# Fitting a nanobody to an archaeal VOC family protein

A methionine sits in a surface loop of our target, a VOC family protein from a Candidatus Bathyarchaeota archaeon. Nearby lie two prolines, several valines and a few arginines. We follow a nanobody through a series of mutants against this site. Every structure and outcome here is a computed prediction, and none comes from an assay.

Target sequence: MRFTANRDVAISVENLEKSRKFYEETLGLKLVESGTRRAVYDAGHLTLYIVEGMPHPPVLSFTVESLHAAKRRLLKRDCEIVVERENSLYFRNPSGVVFDVIEPK

Starting nanobody: QVQLVESGGGLVQAGGSLRLSCAASGFTHDILAMAWYRQAPGKEREWVAAINILFGTIKYADSVKGRFTISRDNAKNTVYLQMNSLKPEDTAVYYCYVEADDIYWGQGTQVTVSA

Predicted complex (target, then binder):
Amino acid sequence: MRFTANRDVAISVENLEKSRKFYEETLGLKLVESGTRRAVYDAGHLTLYIVEGMPHPPVLSFTVESLHAAKRRLLKRDCEIVVERENSLYFRNPSGVVFDVIEPK
Amino acid sequence: QVQLVESGGGLVQAGGSLRLSCAASGFTHDILAMAWYRQAPGKEREWVAAINILFGTIKYADSVKGRFTISRDNAKNTVYLQMNSLKPEDTAVYYCYVEADDIYWGQGTQVTVSA
């Protein structure tokens, strides 16, 4: 089984409207999707998901063929499953680093 | 239906203690963070204490460090704020904050600290 980086990076910020100014005006990123509590940017080699909520640093994302198989492997390797959704999960490794894992539909 | 039920506010003399509770129910998505904010008359709402469940960390505003303790009961989806050594400056409406699929706020509970 292989975890493949999917170029998605998530950042949570307290004030989305203020953050959009930075990404759009200072960094010149192209907005490709917006919603009430998130903005999505094309950053060239990355897609940045800026989400309104409790601030957190960038989270890297991996794509897997099977979320259930990935979960089993992660648990065997002393990772903690922190958030679980229908087609994705967040885990924390033994060093405390948080990652996102997505199973494409 | 998502519900946040706050309790534990009231009137207390300076130096006293209060324990706030916020019971969260009706969530269909995993909770990512739980926090307490406060707003004093004429001021902006400010962050007090937070549990970042995603990162497994707890943080406090400098003004409350060493006096306030945030905790949660995972089995009951309840977050607490133990407030010790209260000062008149702590007088505010305290709001429960929960982040899951969206951000949810409680209606607030008044804390009044008399000299």
């Amino acid at each position: 089984m292989r975890f493949t980086a999917n170029r998605d990076v998530a950042i949570s910020v307290e004030n989305l409207e203020k953050s959009r100014k930075f990404y759009e005006e200072t960094l010149g990123l192209k907005l490709v999707e917006s919603g009430t509590r998130r903005a999505v940017y094309d950053a060239g080699h990355l897609t940045l998901y800026i989400v309104e909520g409790m601030p957190h640093p960038p989270v890297l994302s991996f794509t897997v063929e099977s979320l259930h198989a990935a979960k089993r492997r992660l648990l065997k390797r002393d990772c903690e499953i922190v958030v679980e959704r229908e087609n994705s999960l967040y885990f924390r490794n033994p060093s405390g680093v948080v990652f996102d894992v997505i199973e494409p539909k | 239906q998502v519900q946040l039920v706050e309790s534990g506010g009231g009137l207390v003399q300076a130096g006293g203690s209060l324990r706030l509770s916020c019971a969260a129910s009706g969530f269909t998505h995993d909770i990512l963070a739980m926090a307490w904010y406060r707003q004093a008359p004429g001021k902006e709402r400010e962050w007090v204490a937070a549990i970042n469940i995603l990162f497994g960390t707890i943080k406090y505003a400098d003004s409350v460090k060493g006096r306030f303790t945030i905790s949660r009961d995972n089995a009951k989806n309840t977050v607490y704020l133990q407030m010790n050594s209260l000062k008149p400056e702590d007088t505010a409406v305290y709001y429960c904050y929960v982040e899951a699929d969206d951000i949810y706020w409680g209606q607030g509970t008044q804390v009044t600290v008399s000299a």

Residues are numbered sequentially along each chain, without an antibody numbering scheme. Mutations are always in the binder, and each mutant is built on the current lead, the best design so far.

## 1. A33P+G56Y

Binder A33, in CDR1, rests on that methionine, target M54, while G56 in CDR2 grazes target R92. With A33P+G56Y, the binder likely ranks below the starting design. No reliable pose emerges. Proline may distort the backbone, or tyrosine may be too bulky.

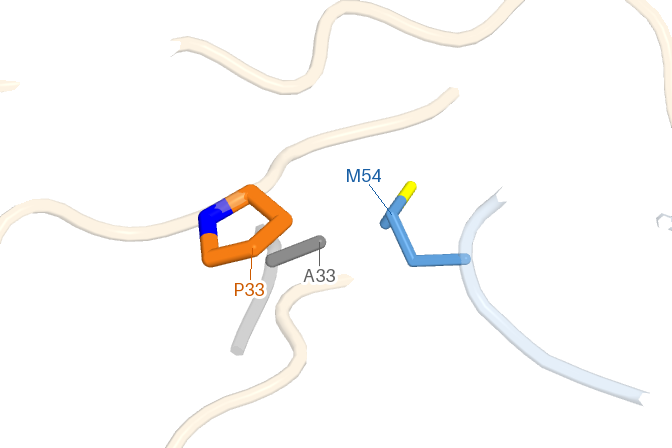
A33P beside target M54, with the old side chain in gray, the new one in orange and target residues in blue. The close-ups each come from a single predicted structure, whose polar contacts are dashed; some don't hold up in repeat predictions, and the text doesn't count them.

## 2. L54V+D102Y

Binder L54 packs against target V82, Y90 and V98, and its backbone hydrogen-bonds to R92. In CDR3, D102 forms a salt bridge with target R37. On this prediction, the pair would make binding far weaker. The binder cannot be placed confidently. Valine may fall short of the hydrophobic patch, though the lost charge could also matter.

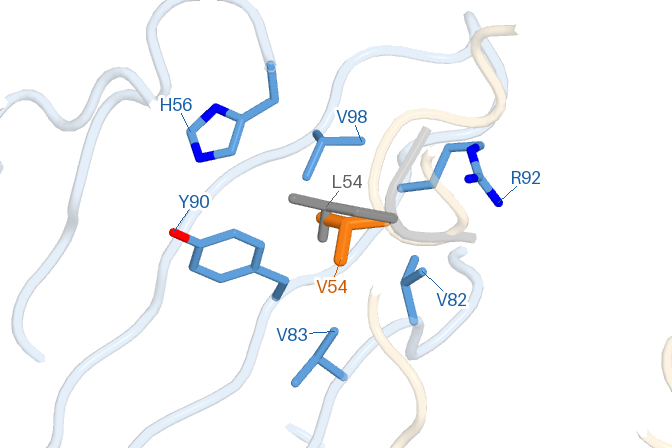
L54V with target V82, Y90, R92 and V98.

## 3. I53F+F55V

Binder I53 makes a backbone hydrogen bond to target R92, and F55 lies against target H56, P57 and V98. The predicted effect is strongly unfavorable for binding, with no trustworthy pose. Moving the aromatic ring along CDR2 may crowd one spot while emptying another.

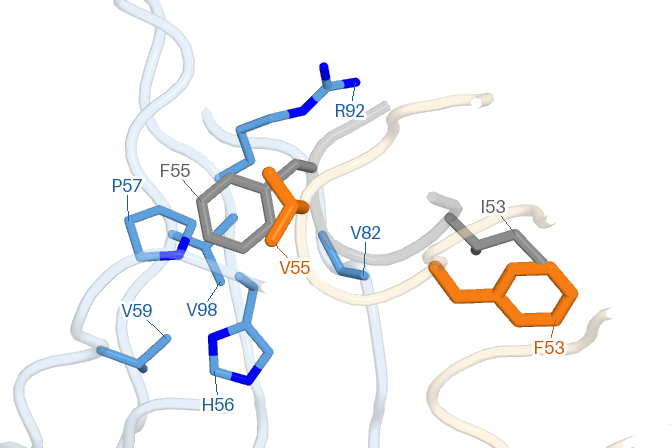
I53F and F55V near target H56, P57, R92 and V98.

## 4. I53G+L54F+F55I

These three binder residues together hold target R92 and cover the patch around V98. The mutant likely ranks far below the current lead, and its placement is uncertain. The loop stays largely hydrophobic, so shape and backbone stiffness probably matter too.

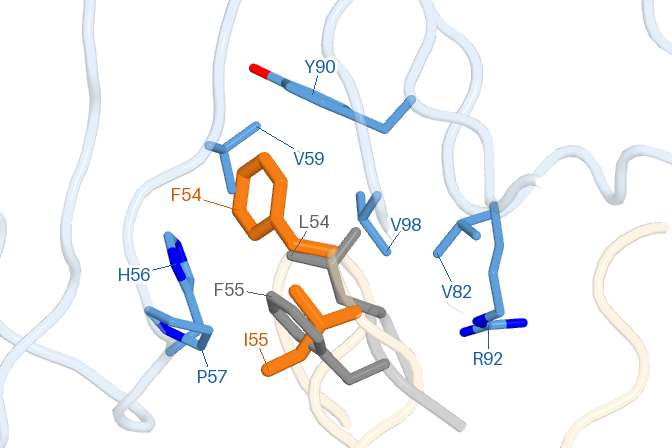
L54F and F55I among target P57, V82, Y90 and V98.

## 5. D30N+I103K

Binder D30 touches target V83 and hydrogen-bonds to the backbone of E84, while I103 leans on target E52. Together, the mutations would make predicted binding much weaker. No dependable pose appears. Lysine near target R37 could be repelled, but this pair alone cannot assign blame.

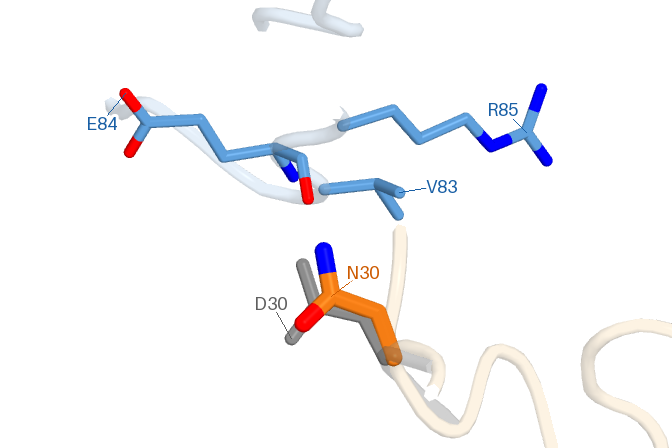
D30N, laid onto the earlier design's pose, with target V83, E84 and R85.

## 6. L32I+G56A

Binder L32 sits against target V83, and G56 only brushes target R92. The predicted effect is favorable for binding. I32 keeps the V83 contact, and A56 now packs on R92. The added methyl plausibly meets arginine's nonpolar stem, though isoleucine may contribute too. Both mutations carry forward.

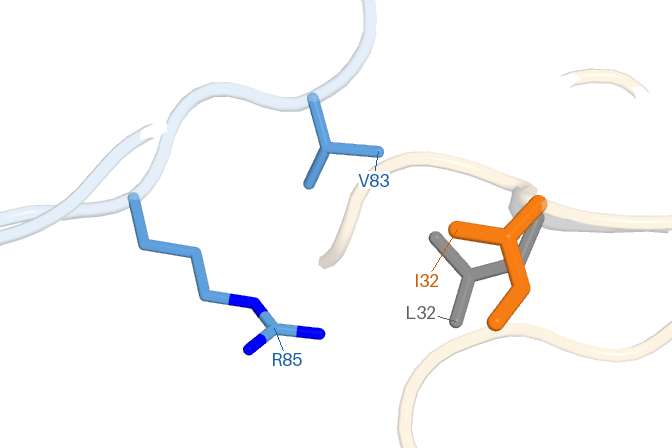
L32I beside target V83 and R85.

## 7. N52I+A56G+I103Q

Binder N52 skims target M54, P55 and H56, and A56 rests on target R92. In the current lead, I103 lies against target R37. With these mutations, the binder likely ranks far lower. There is no convincing pose, although this is a second setback involving a polar replacement for I103.

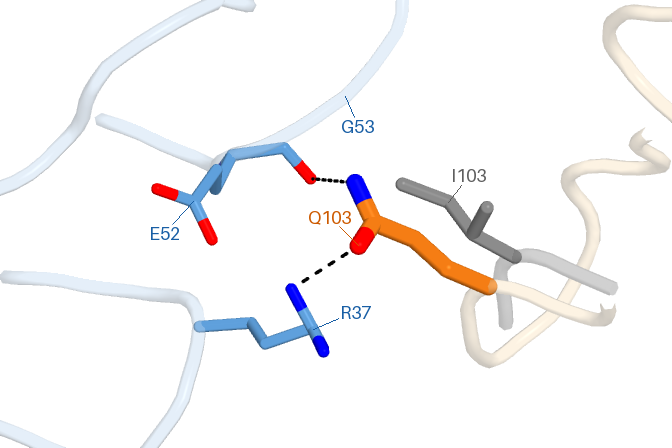
I103Q with target R37, E52 and G53.

## 8. A56Q+D102W

Binder A56 contacts target R92, and D102 pairs with target R37. On this prediction, the two mutations would weaken binding sharply. The complex has no reliable arrangement. Both side chains grow, so crowding is plausible at either position.

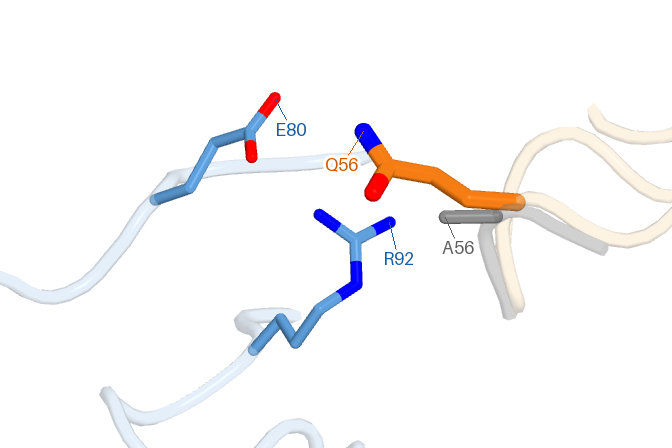
A56Q near target E80 and R92.

## 9. N52I+A56G+A100S

Binder N52 lightly touches the target's M54 loop, A56 meets target R92, and A100 has no steady partner. The predicted effect is about neutral, and the current lead stays.

I52 and framework residue Y37 now pack on target M54, and binder H29 reaches target R85. G56 only grazes R92, as S100 does R85. Gains and losses may cancel. Mutant 7 differs only at positions 100 and 103, which casts suspicion on I103Q.

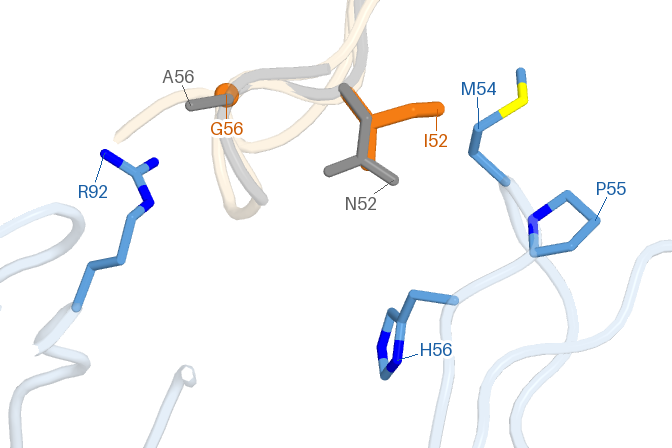
N52I and A56G with target M54, P55, H56 and R92.

## 10. D30N+N52I

Binder D30 holds target V83 and the E84 backbone, while N52 makes glancing contact around target M54. With D30N+N52I, the binder likely ranks above the current lead, and both mutations are kept.

N30 preserves the aspartate's contacts. Binder I52 and Y37 close on target M54, and binder L54 gains target H56. A nonpolar side chain probably suits methionine better than an amide does. Since D30N is tolerated here, I103K looks the likelier problem in mutant 5.

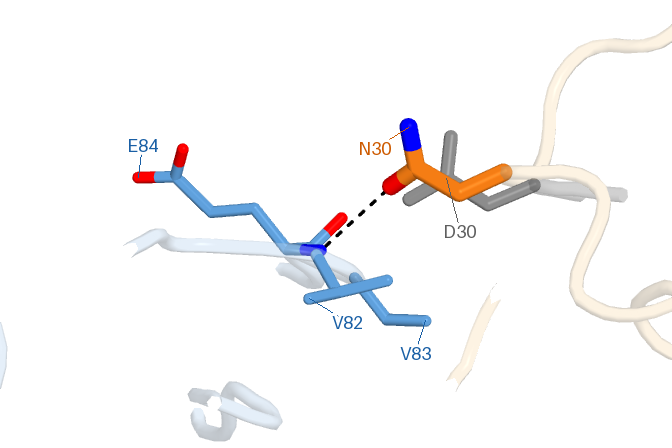
D30N next to target V82, V83 and E84.

## 11. N30R+A100G

Binder N30 packs on target V83 and hydrogen-bonds to the E84 backbone, whereas A100 has no lasting contact. On this prediction, the pair would make binding far weaker. R30 loses the bond and merely skims target I81, V82 and V83, and binder A56 slips off target R92. Arginine seems too long here, and G100, still without a partner, may loosen CDR3.

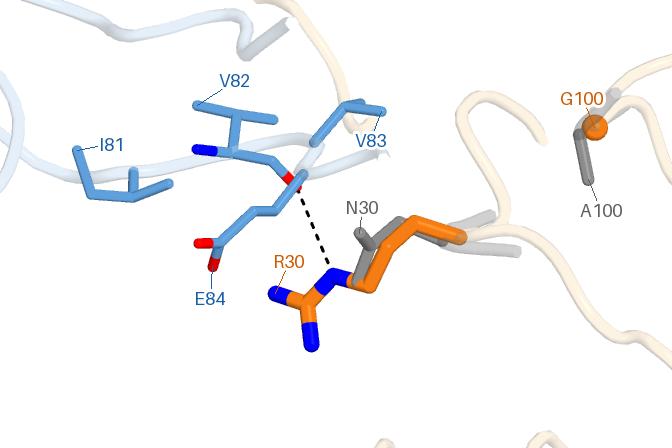
N30R and A100G, with target I81, V82, V83 and E84.

## 12. A50I+D102Y

Binder A50 touches target M54, and D102 bridges to target R37. The predicted effect is strongly unfavorable. I50 still meets M54, but Y102 hardly reaches R37, and binder L54 loses target H56. The broken salt bridge or a tight fit around the methionine could be responsible.

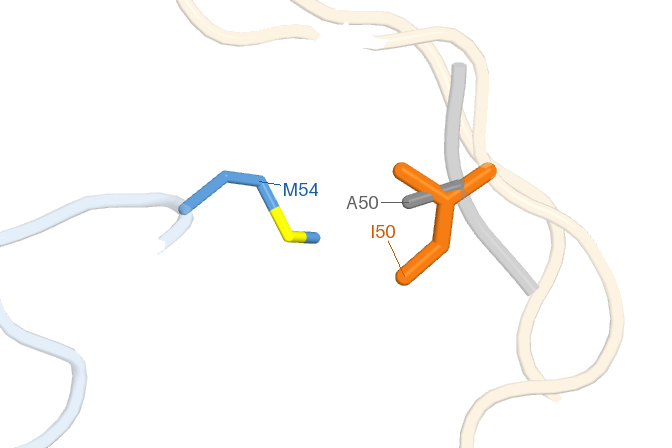
A50I against target M54.

## 13. I52V+Y97R

Binder I52 and Y97 both pack on target M54, and Y97 also hydrogen-bonds to its backbone. The mutant likely ranks below the current lead. V52 only brushes M54, while R97 loses the bond and skims target E14, G53 and M54. Binder Y37 gains target E14, and binder K59 bonds to the target's P55 backbone, apparently too little to offset the looser grip on methionine.

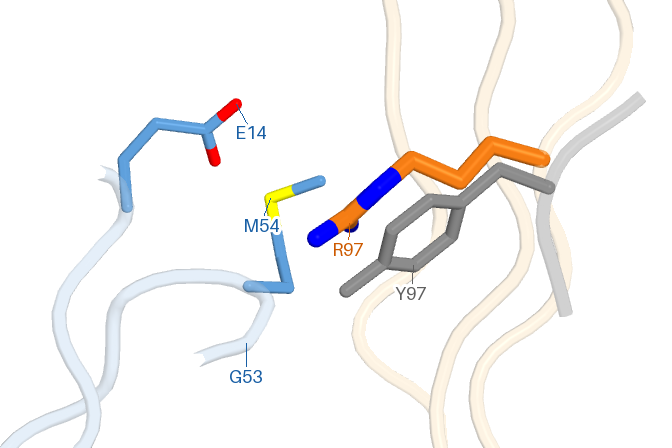
Y97R with target E14, G53 and M54.

## 14. N30F+I103Y

Binder N30 engages target V83 and E84, and I103 rests on target R37. Two aromatics here would make predicted binding much weaker. No credible pose results. Phenylalanine has no side-chain group for hydrogen bonding, and either ring may be too large.

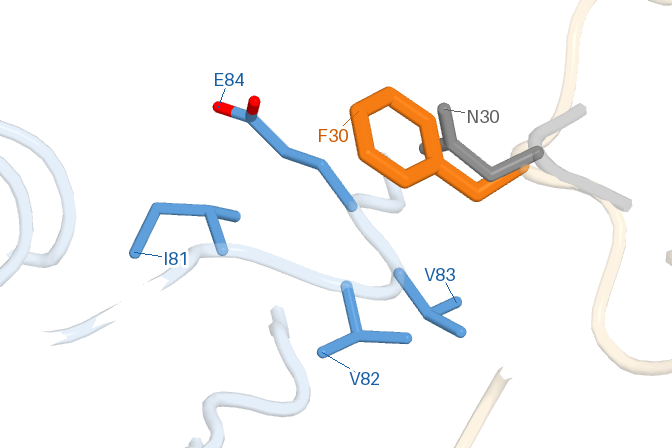
N30F beside target I81, V82, V83 and E84.

## 15. T28I+M34L+I53V

Binder T28 and M34 have no steady target contact, and I53 bonds to target R92 through its backbone. The predicted effect is favorable, and all three mutations join the current lead.

I28 and L34 remain out of contact, and V53 keeps the bond. Binder D101 gains a salt bridge to target R85, while D102 loses its bridge to target R37, so that pairing seems dispensable. The mutated residues' own contacts do not explain the gain.

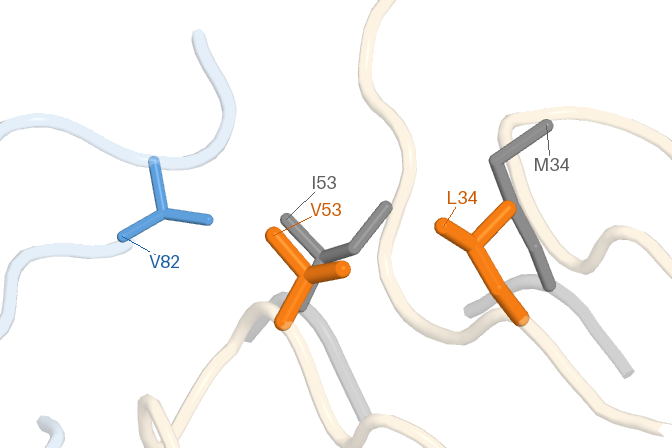
I53V and M34L, with target V82.

## 16. I52N+A56G

Binder I52 packs on target M54, and A56 on target R92. With both starting residues restored, the binder likely ranks far below the current lead. N52 just grazes target P55 and H56, G56 barely reaches R92, and binder Y37 leaves M54. Together with mutants 6, 9 and 10, this suggests that nonpolar packing helps at both positions.

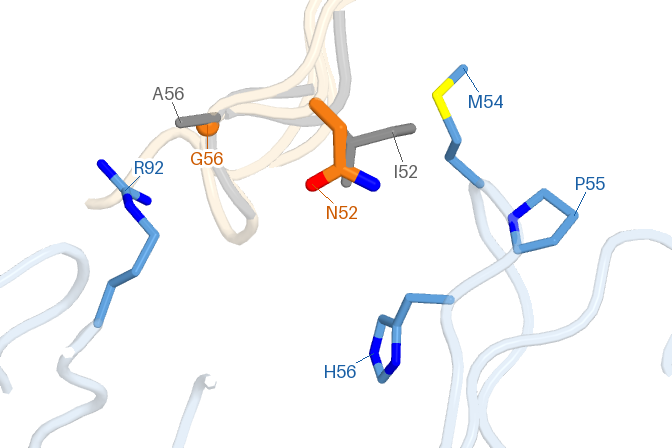
I52N and A56G with target M54, P55, H56 and R92.

## 17. A33W+A50Y

Both binder alanines lie against target M54. On this prediction, the pair would make binding far weaker. The binder has no reliable pose, probably because the large rings occupy space that the methionine needs.

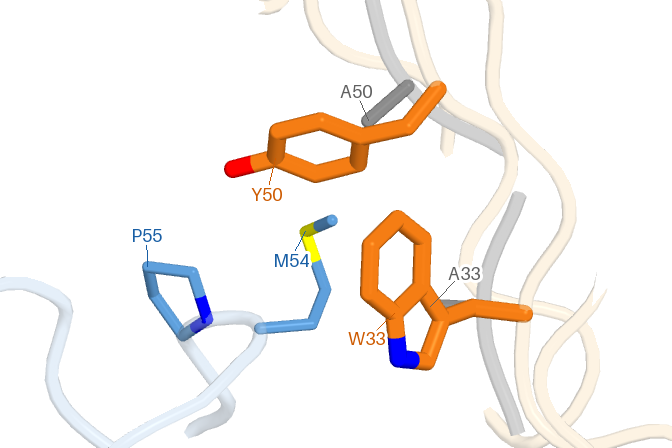
A33W and A50Y around target M54 and P55.

## What this target wants

The best design is mutant 15, which carries T28I+D30N+L32I+M34L+N52I+I53V+G56A relative to the start. It is predicted to bind far better than the starting nanobody, with a confidently modelled interface.

Final sequence: QVQLVESGGGLVQAGGSLRLSCAASGFIHNIIALAWYRQAPGKEREWVAAIIVLFATIKYADSVKGRFTISRDNAKNTVYLQMNSLKPEDTAVYYCYVEADDIYWGQGTQVTVSA

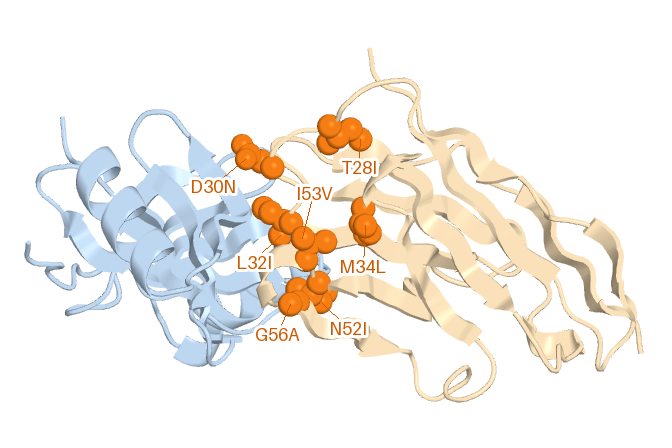
The final complex, with the target in pale blue, the binder in pale orange and side chains that differ from the start as orange spheres.

The predictions favor a snug, largely nonpolar pocket around target M54. The binder builds it from small A33 and A50, aliphatic I52, and aromatic Y37, W47 and Y97, while Y97 and E99 hydrogen-bond to the methionine's backbone.

They also favor keeping binder L54 and F55 over target H56, P57, V82, Y90 and V98. Target R92 takes backbone hydrogen bonds from binder positions 53 and 54, and packs against a small alanine at 56. At the edges, the preferred design has a short polar residue at 30 for the target's E84 backbone, isoleucine at 103 against target R37, and aspartate at 101 for target R85.

The changes to avoid are bulk at binder positions 33, 50 and 56, reshuffling of 54 and 55, arginine at 97, long or aromatic residues at 30, aromatics at 102 and polar replacements at 103. Each was tested alongside other mutations, so these warnings remain inferences from predicted outcomes.